# Side-chain swaps in a minibinder against a DUF47 protein

The target was a DUF47 domain-containing protein from a Bacteroidales bacterium.

Target sequence: MTKDSILKVFTPKYHALFPVFEKSADNLKSAGLKLKILMNTTNQGEKEAIITELGKLEAKGDKIAGEIYLILDKLLIIPFDREDINRLVNRINELLHQITEIGKMTGMVKSPGIIPVYQELAEIISLSADEVASILLSLKDINNTKKKITETCRSISRLEKQAEEIFYEGVNGLFASAKGDIIHLSLRKKTIEIFLECIAQIREISESVRTIVIKAS

Starting binder: MTEEELYELRMAYLRLIFDLSDEAIRVLARSNGEDPADVEEAAAIKERINRAIRDLRRRLRAAS

Computed backbone of the complex, before any changes:
């Protein structure tokens, strides 16, 4: 048993990270799912309730991130670069904020219908959130899950490319429905842009994870 | 092309498409979409967006 292995056994605060990573994973999966449901919902009262729930998941994400920072600040030795974990946690929390912002933007528009580009992009974000959650759950056993994590990052890359194609079609279709409501057009364009910011954040999460895997090798 | 070069190419085209979209919205905003001349000008910008999308797709296929 190495010196680092002995310290892990005698420093129970290191093991406290993984239950908090599980909370983060569950919270992110929930946010992705709520966004997906929101984009398939037409009833205004139900939409408002889902937007409120996204705000609660965002606030929970802030608390979870803070909990991770406190644990990291107290640990003497961890098997990960602290900056890499902090960056990953920051990016996941920013993604939660961006998902909530999309919800608030769609709540500002009293549209009677479903917007297909929002449905498709929300599906991609929900699937990507599931992949990020899987990575978080795998970190406790990183030495045995490096290949799985790497394959998950490739799955994220495929989802990212799908999202970009959906975005190109969404922007092209934006002007087909724009007659007589420029404020509505501007809000739709801004909402699509925030969706793309989520996709970019997911890419950055994947890159952060690749760095963690390389350093653990 | 490397994966990073491909990513930079996609991001450059996305920025262009966003900028053209902003221009089209500004044109339509002059008359709240009611002046046919503004609608026609915005349609020309939409065609520039479509050309950019087609060009990107062509370049991505050539790199695969």
């Amino acid at each position: 048993m190495t010196k680092d292995s002995i310290l892990k056994v005698f420093t129970p605060k290191y093991h406290a990270l993984f239950p908090v990573f599980e909370k983060s994973a569950d919270n992110l999966k929930s946010a992705g799912l709520k966004l997906k449901i929101l984009m398939n919902t037409t009833n205004q009262g139900e939409k408002e309730a889902i937007i409120t729930e996204l705000g609660k998941l965002e606030a929970k994400g802030d608390k979870i991130a803070g909990e991770i920072y406190l644990i990291l600040d107290k640990l003497l030795i961890i098997p990960f670069d602290r900056e890499d974990i902090n960056r990953l946690v920051n990016r996941i929390n920013e993604l939660l904020h961006q998902i909530t912002e999309i919800g608030k933007m769609t709540g500002m528009v009293k549209s009677p219908g479903i917007i297909p580009v929002y449905q498709e992009l929300a599906e991609i974000i929900s699937l990507s959130a599931d992949e990020v959650a899987s990575i978080l759950l795998s970190l406790k056993d990183i030495n045995n899950t490096k290949k799985k994590i790497t394959e998950t990052c490739r799955s994220i890359s495929r989802l990212e490319k799908q999202a970009e194609e959906i975005f190109y079609e969404g922007v092209n279709g934006l002007f087909a429905s724009a007659k007589g409501d420029i404020i509505h057009l501007s809000l739709r364009k801004k909402t699509i842009e925030i969706f793309l910011e989520c996709i970019a954040q997911i890419r950055e999460i994947s890159e952060s994870v690749r760095t963690i895997v390389i350093k653990a090798s | 092309m490397t994966e990073e070069e491909l990513y930079e190419l996609r991001m450059a085209y996305l920025r262009l498409i966003f900028d053209l979209s902003d221009e089209a919205i500004r044109v339509l905003a002059r008359s709240n979409g009611e002046d046919p001349a503004d609608v026609e000008e915005a349609a020309a910008i939409k065609e520039r967006i479509n050309r950019a999308i087609r060009d990107l797709r062509r370049r991505l296929r050539a790199a695969s």

Every structure and outcome you'll meet here was computed rather than measured, so take each as a plausible but untested prediction.

## L28V

Let's begin in the binder's first helix, where L28 rested against the target's I182. The swap was L28V. Its predicted effect was a looser hold than that of our baseline, the starting design.

Valine still reached I182, but the binder's I17 and A24 lost their respective contacts with the target's V171 and F175. Perhaps the shorter, branched side chain changed how the helix sat.

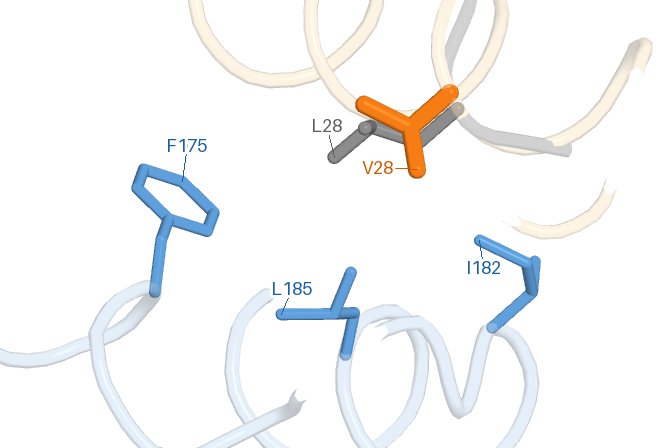
L28V, with the old side chain in gray, the new one in orange, and target residues F175, I182 and L185 in blue. In every panel, a dashed line is a polar contact in that particular model; the text follows the consensus of the predictions, so the two can differ.

## L14G

On the same helix, L14 lay against the target's F167 and L196. L14G was flagged as probably far looser than the baseline.

No reliable bound arrangement emerged. Glycine likely both emptied a hydrophobic contact and made the helix floppier.

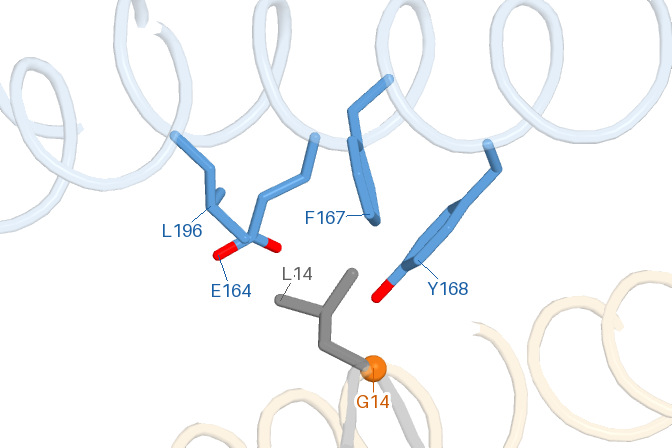
L14G beside target residues E164, F167, Y168 and L196.

## R57F

Over on the second helix, R57 formed salt bridges with the target's E165 and E169. R57F left the predicted hold looser than the baseline's.

The ring leaned on the target's Y168 instead, which apparently couldn't repay the lost charge pairing.

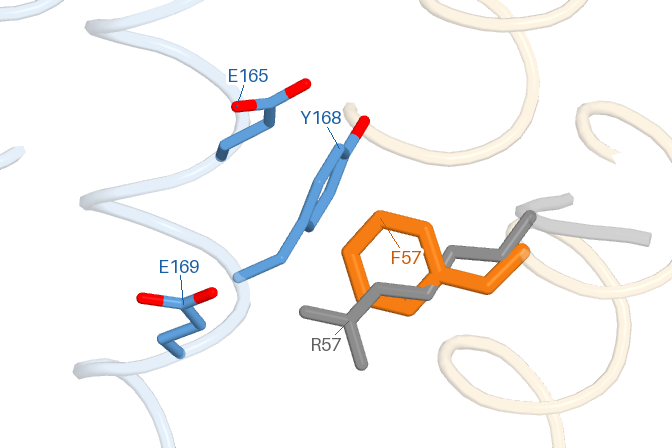
R57F beside target residues E165, Y168 and E169.

## L28Y and K46L

This mutant paired L28Y, beside the target's I182, with K46L, where a second-helix lysine had touched the target's N172 and F175. The computed effect on the hold? Looser.

Y28 traded I182 for a hydrogen bond to the target's G180 backbone, while L46 kept only F175. The binder's I17 and A24 lost the same contacts as with L28V, hinting at position 28, though neither swap was isolated.

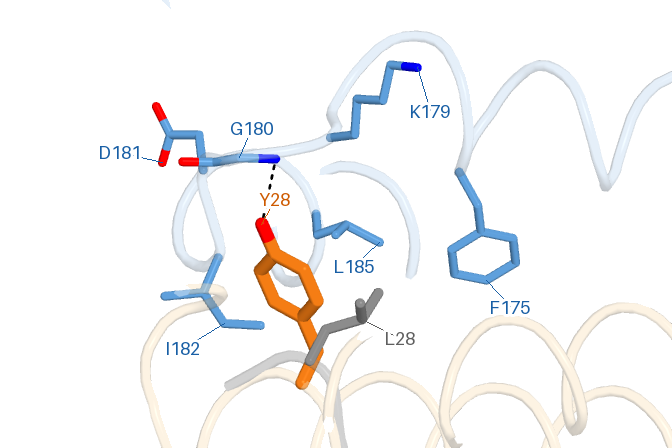
L28Y among target residues including F175, G180 and I182.

## E3D and R57H

E3D shortened a first-helix residue that grazed the target's K161, and R57H replaced the arginine bridging its E165 and E169. The pair came out as probably indistinguishable from the baseline, which stayed in place.

D3 made no lasting contact, while H57 hydrogen-bonded to E165. A polar partner for that glutamate may have preserved what phenylalanine couldn't.

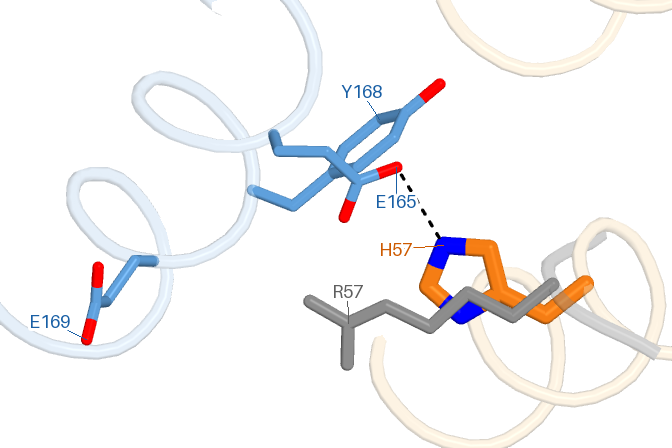
R57H beside target residues E165, Y168 and E169.

## A24S and N32A

The binder's A24 sat against the target's F175, and its loop residue N32 brushed the target's G180, D181 and I182. Together, A24S and N32A left the modelled hold far looser.

This mutant couldn't be placed with confidence. A hydroxyl may have been unwelcome against the aromatic ring, or the loop may have needed its asparagine.

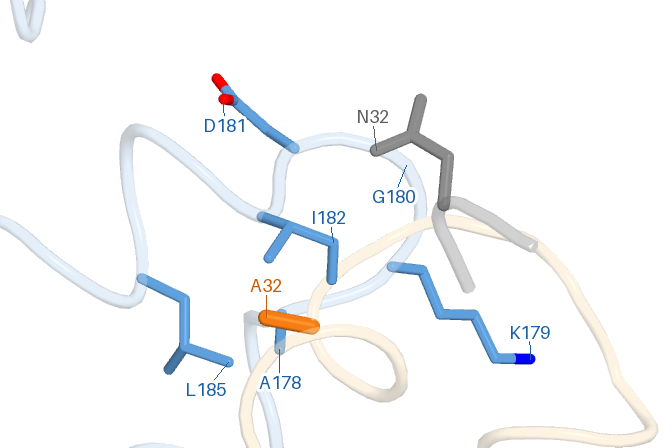
N32A, overlaid on the baseline's pose, near target residues G180, D181 and I182.

## R10Y and I25R

In the first helix, R10 made a salt bridge with the target's E164, and I25 nestled against its L185 and K189. The swaps were R10Y and I25R, and the predicted effect was a much weaker hold.

There was no trustworthy pose to inspect. One swap removed a charge pair and the other put positive charge near K189, so either could have hurt.

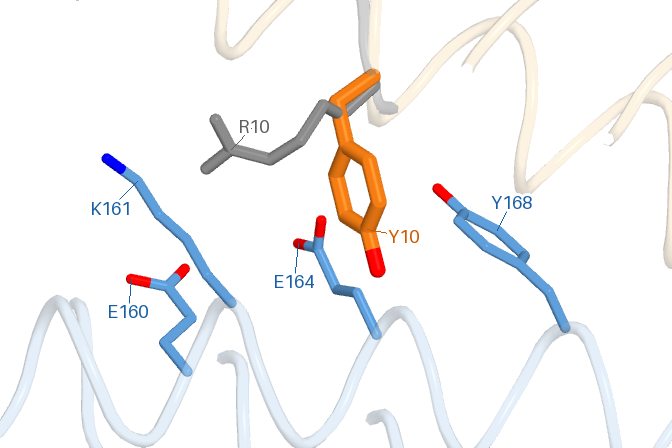
R10Y, overlaid on the baseline's pose, near target residues E160, K161, E164 and Y168.

## R57D

Back at the arginine facing the target's E165 and E169, the next swap was R57D. It was flagged as probably far looser than the baseline.

The binder found no convincing placement, plausibly because aspartate repelled both glutamates. Notice the progression: histidine was tolerated alongside E3D, phenylalanine cost something, and a negative charge cost much more.

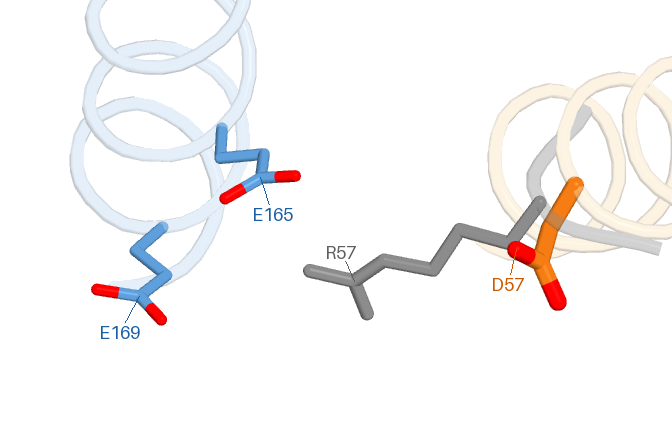
R57D beside target residues E165 and E169.

## D22E and K46T

The first helix's D22 formed a salt bridge with the target's K189, while the binder's K46 touched the target's N172 and F175. D22E with K46T left the expected hold looser.

E22 still touched K189 but lost the bridge, so keeping the charge hadn't kept the interaction. T46 only skimmed N172 and no longer reached F175. Either loss might have mattered.

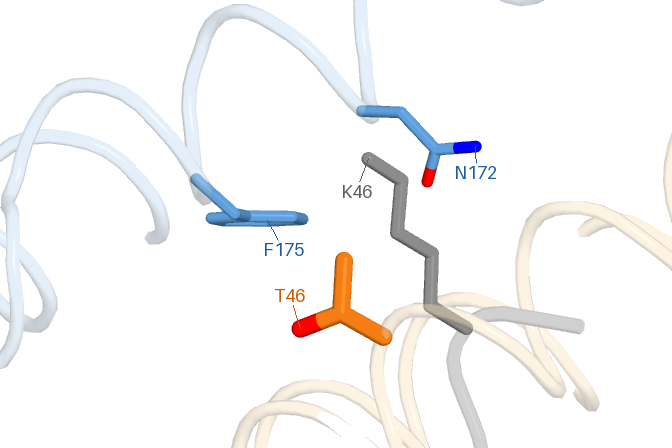
K46T beside target residues N172 and F175.

## I17R

Midway along the first helix, I17 pressed on the target's Y168 and V171. The swap was I17R. And the predicted hold? Far looser.

No dependable pose remained, presumably because a long, charged side chain was costly to bury against that hydrophobic surface.

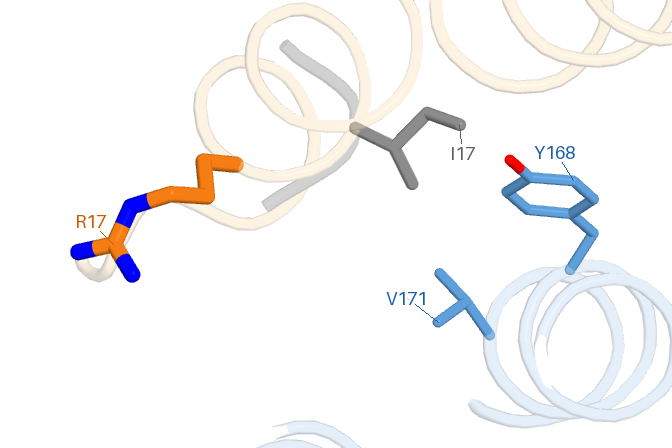
I17R, overlaid on the baseline's pose, near target residues Y168 and V171.

## F18Y and A24S

Next door, F18 contacted the target's F167, E193 and L196. F18Y came with A24S, opposite the target's F175, and the mutant registered as probably far looser than the baseline.

Its placement was uncertain. Both swaps added hydroxyls at largely nonpolar contacts. A24S had now appeared in two large setbacks, which made it a suspect, but it was never tried alone.

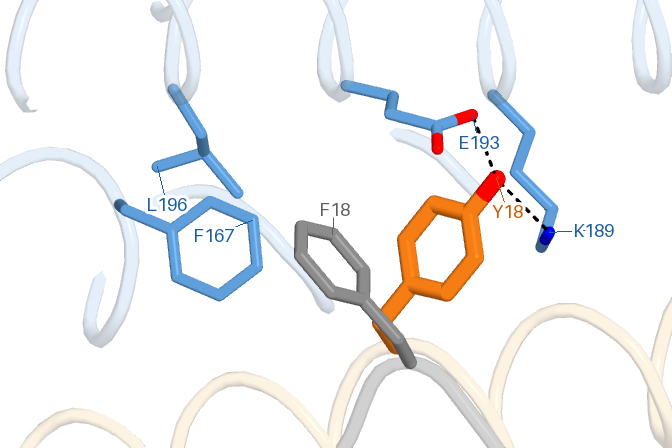
F18Y beside target residues F167, K189, E193 and L196.

## L28F and N32T

L28F enlarged the side chain against the target's I182, and N32T altered the binder loop that skimmed its G180 through I182. They left the computed hold much looser.

Again, no clear pose emerged. Crowding or a disturbed loop could have been responsible. Every mutant replacing L28 had fared worse, suggesting that leucine's shape suited this spot.

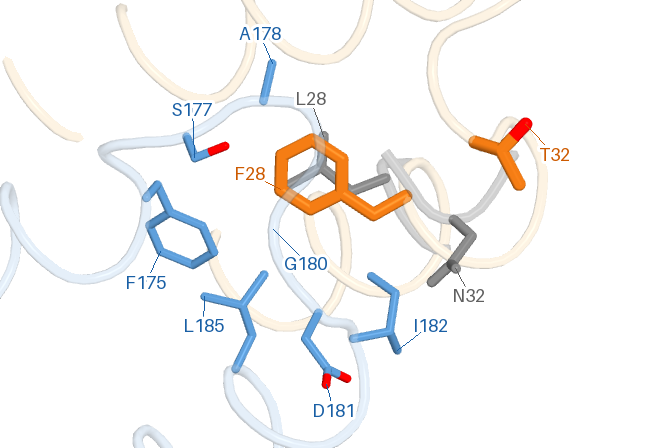
L28F and N32T among target residues including F175, G180, D181 and I182.

## K46I

Now the lysine against the target's N172 and F175 changed on its own, through K46I. The predicted effect was a far tighter hold, and this mutant became the baseline.

I46 lay against F175, and a nonpolar side chain likely covered that ring better than lysine had. Threonine may have been too small and polar. Leucine had also reached F175, but L28Y could have masked any benefit.

Elsewhere, the binder's I49 took over from I17 against the target's V171. That had also happened with E3D and R57H, without improvement, so it probably wasn't the main reason.

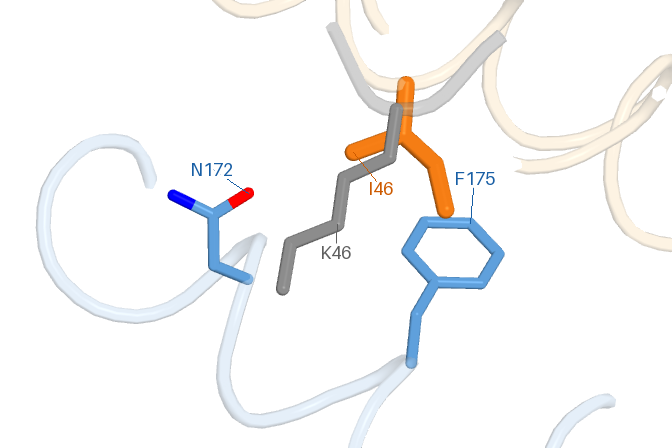
K46I beside target residues N172 and F175.

## L14S and F18H

In the new baseline, L14 touched the target's F167 and Y168, while F18 touched its F167, E193 and L196. The combination of L14S and F18H was flagged as probably far looser.

S14 hardly reached Y168. H18 kept F167 and hydrogen-bonded to the target's K189, but lost E193 and L196. Polar side chains seemed a poor substitute for hydrophobic cover here.

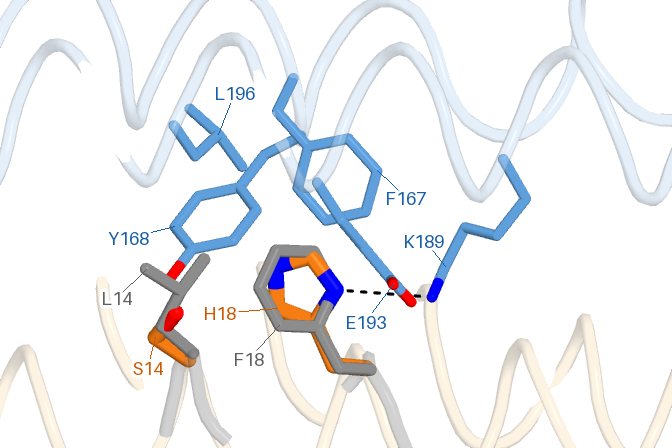
L14S and F18H among target residues F167, Y168, K189, E193 and L196.

## A29G and E34D

At the first helix's end, A29 lightly touched the target's I182, and in the following loop E34 grazed the target's G180. A29G and E34D left the predicted hold far looser than the baseline's.

G29 still brushed I182, and D34 had no stable contact, changes too small to explain the result. Glycine may have destabilized the helix, whose contacts shifted: Y7 lost the target's R203, and R10 its salt bridge to the target's E160.

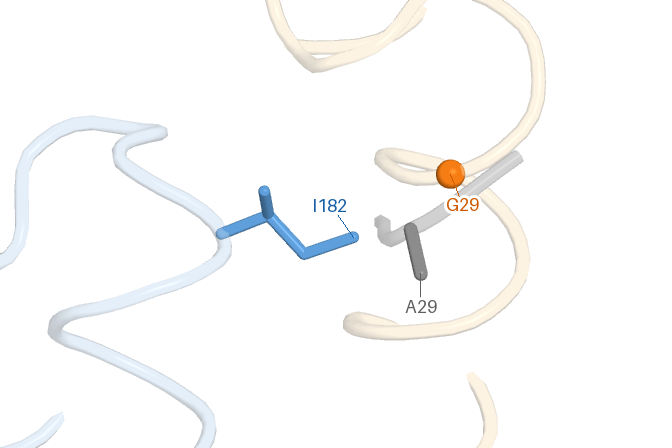
A29G beside target residue I182.

## F18L and S21T

F18L replaced the ring lying against the target's F167, E193 and L196, and S21T added a methyl group one turn along, by the target's F175 and K189. The modelled effect was a tighter hold, so both swaps joined K46I in the baseline.

L18 retained only F167, T21 kept both partners, and the binder's L28 gained contact with F175. Threonine may have filled its space more snugly, while leucine stayed nonpolar, unlike the earlier tyrosine and histidine. We can't credit either swap separately.

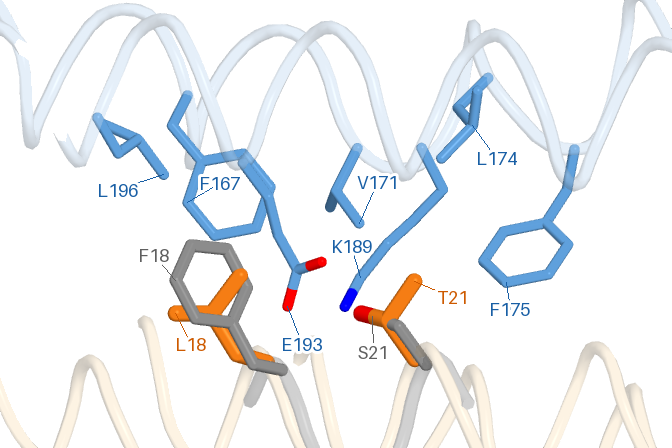
F18L and S21T among target residues including F167, F175, K189 and L196.

## K46I, F18L and S21T together

That mutant was the best overall, predicted to hold the target far more tightly than the starting design.

Final binder: MTEEELYELRMAYLRLILDLTDEAIRVLARSNGEDPADVEEAAAIIERINRAIRDLRRRLRAAS

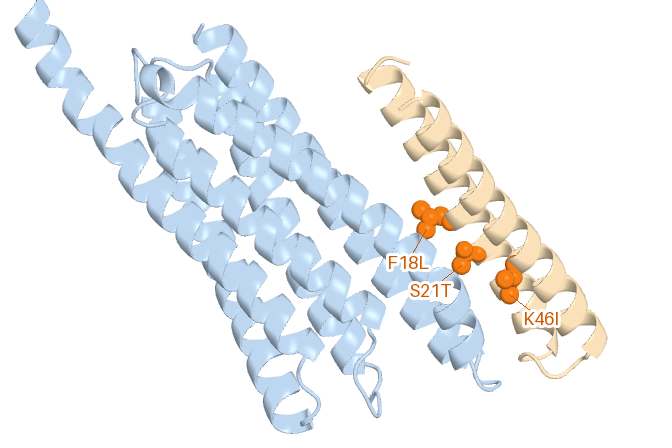
The final complex, with the target in pale blue, the binder in pale orange, and side chains changed from the start as orange spheres.

So what did this target want? The predictions favored a hydrophobic middle. Binder residues L14, I17 and L18 covered the target's F167 and Y168, with I53 and L56 also meeting that tyrosine. The binder's T21, A24, I25, L28 and I46 surrounded the target's F175, and isoleucine at 46 gave the clearest single gain.

Around that middle, they favored complementary polar groups: binder R10 against the target's E160 and E164, D22 against its K189, and arginine, or perhaps histidine, at 57 by its E165 and E169.

They disfavored glycine at binder position 14, arginine at 17, valine at 28, and phenylalanine or especially aspartate at 57. The paired swaps argued, less directly, against polar groups at 14, 18 and 24, aromatic rings at 28, and disturbing the end of the first helix and its loop.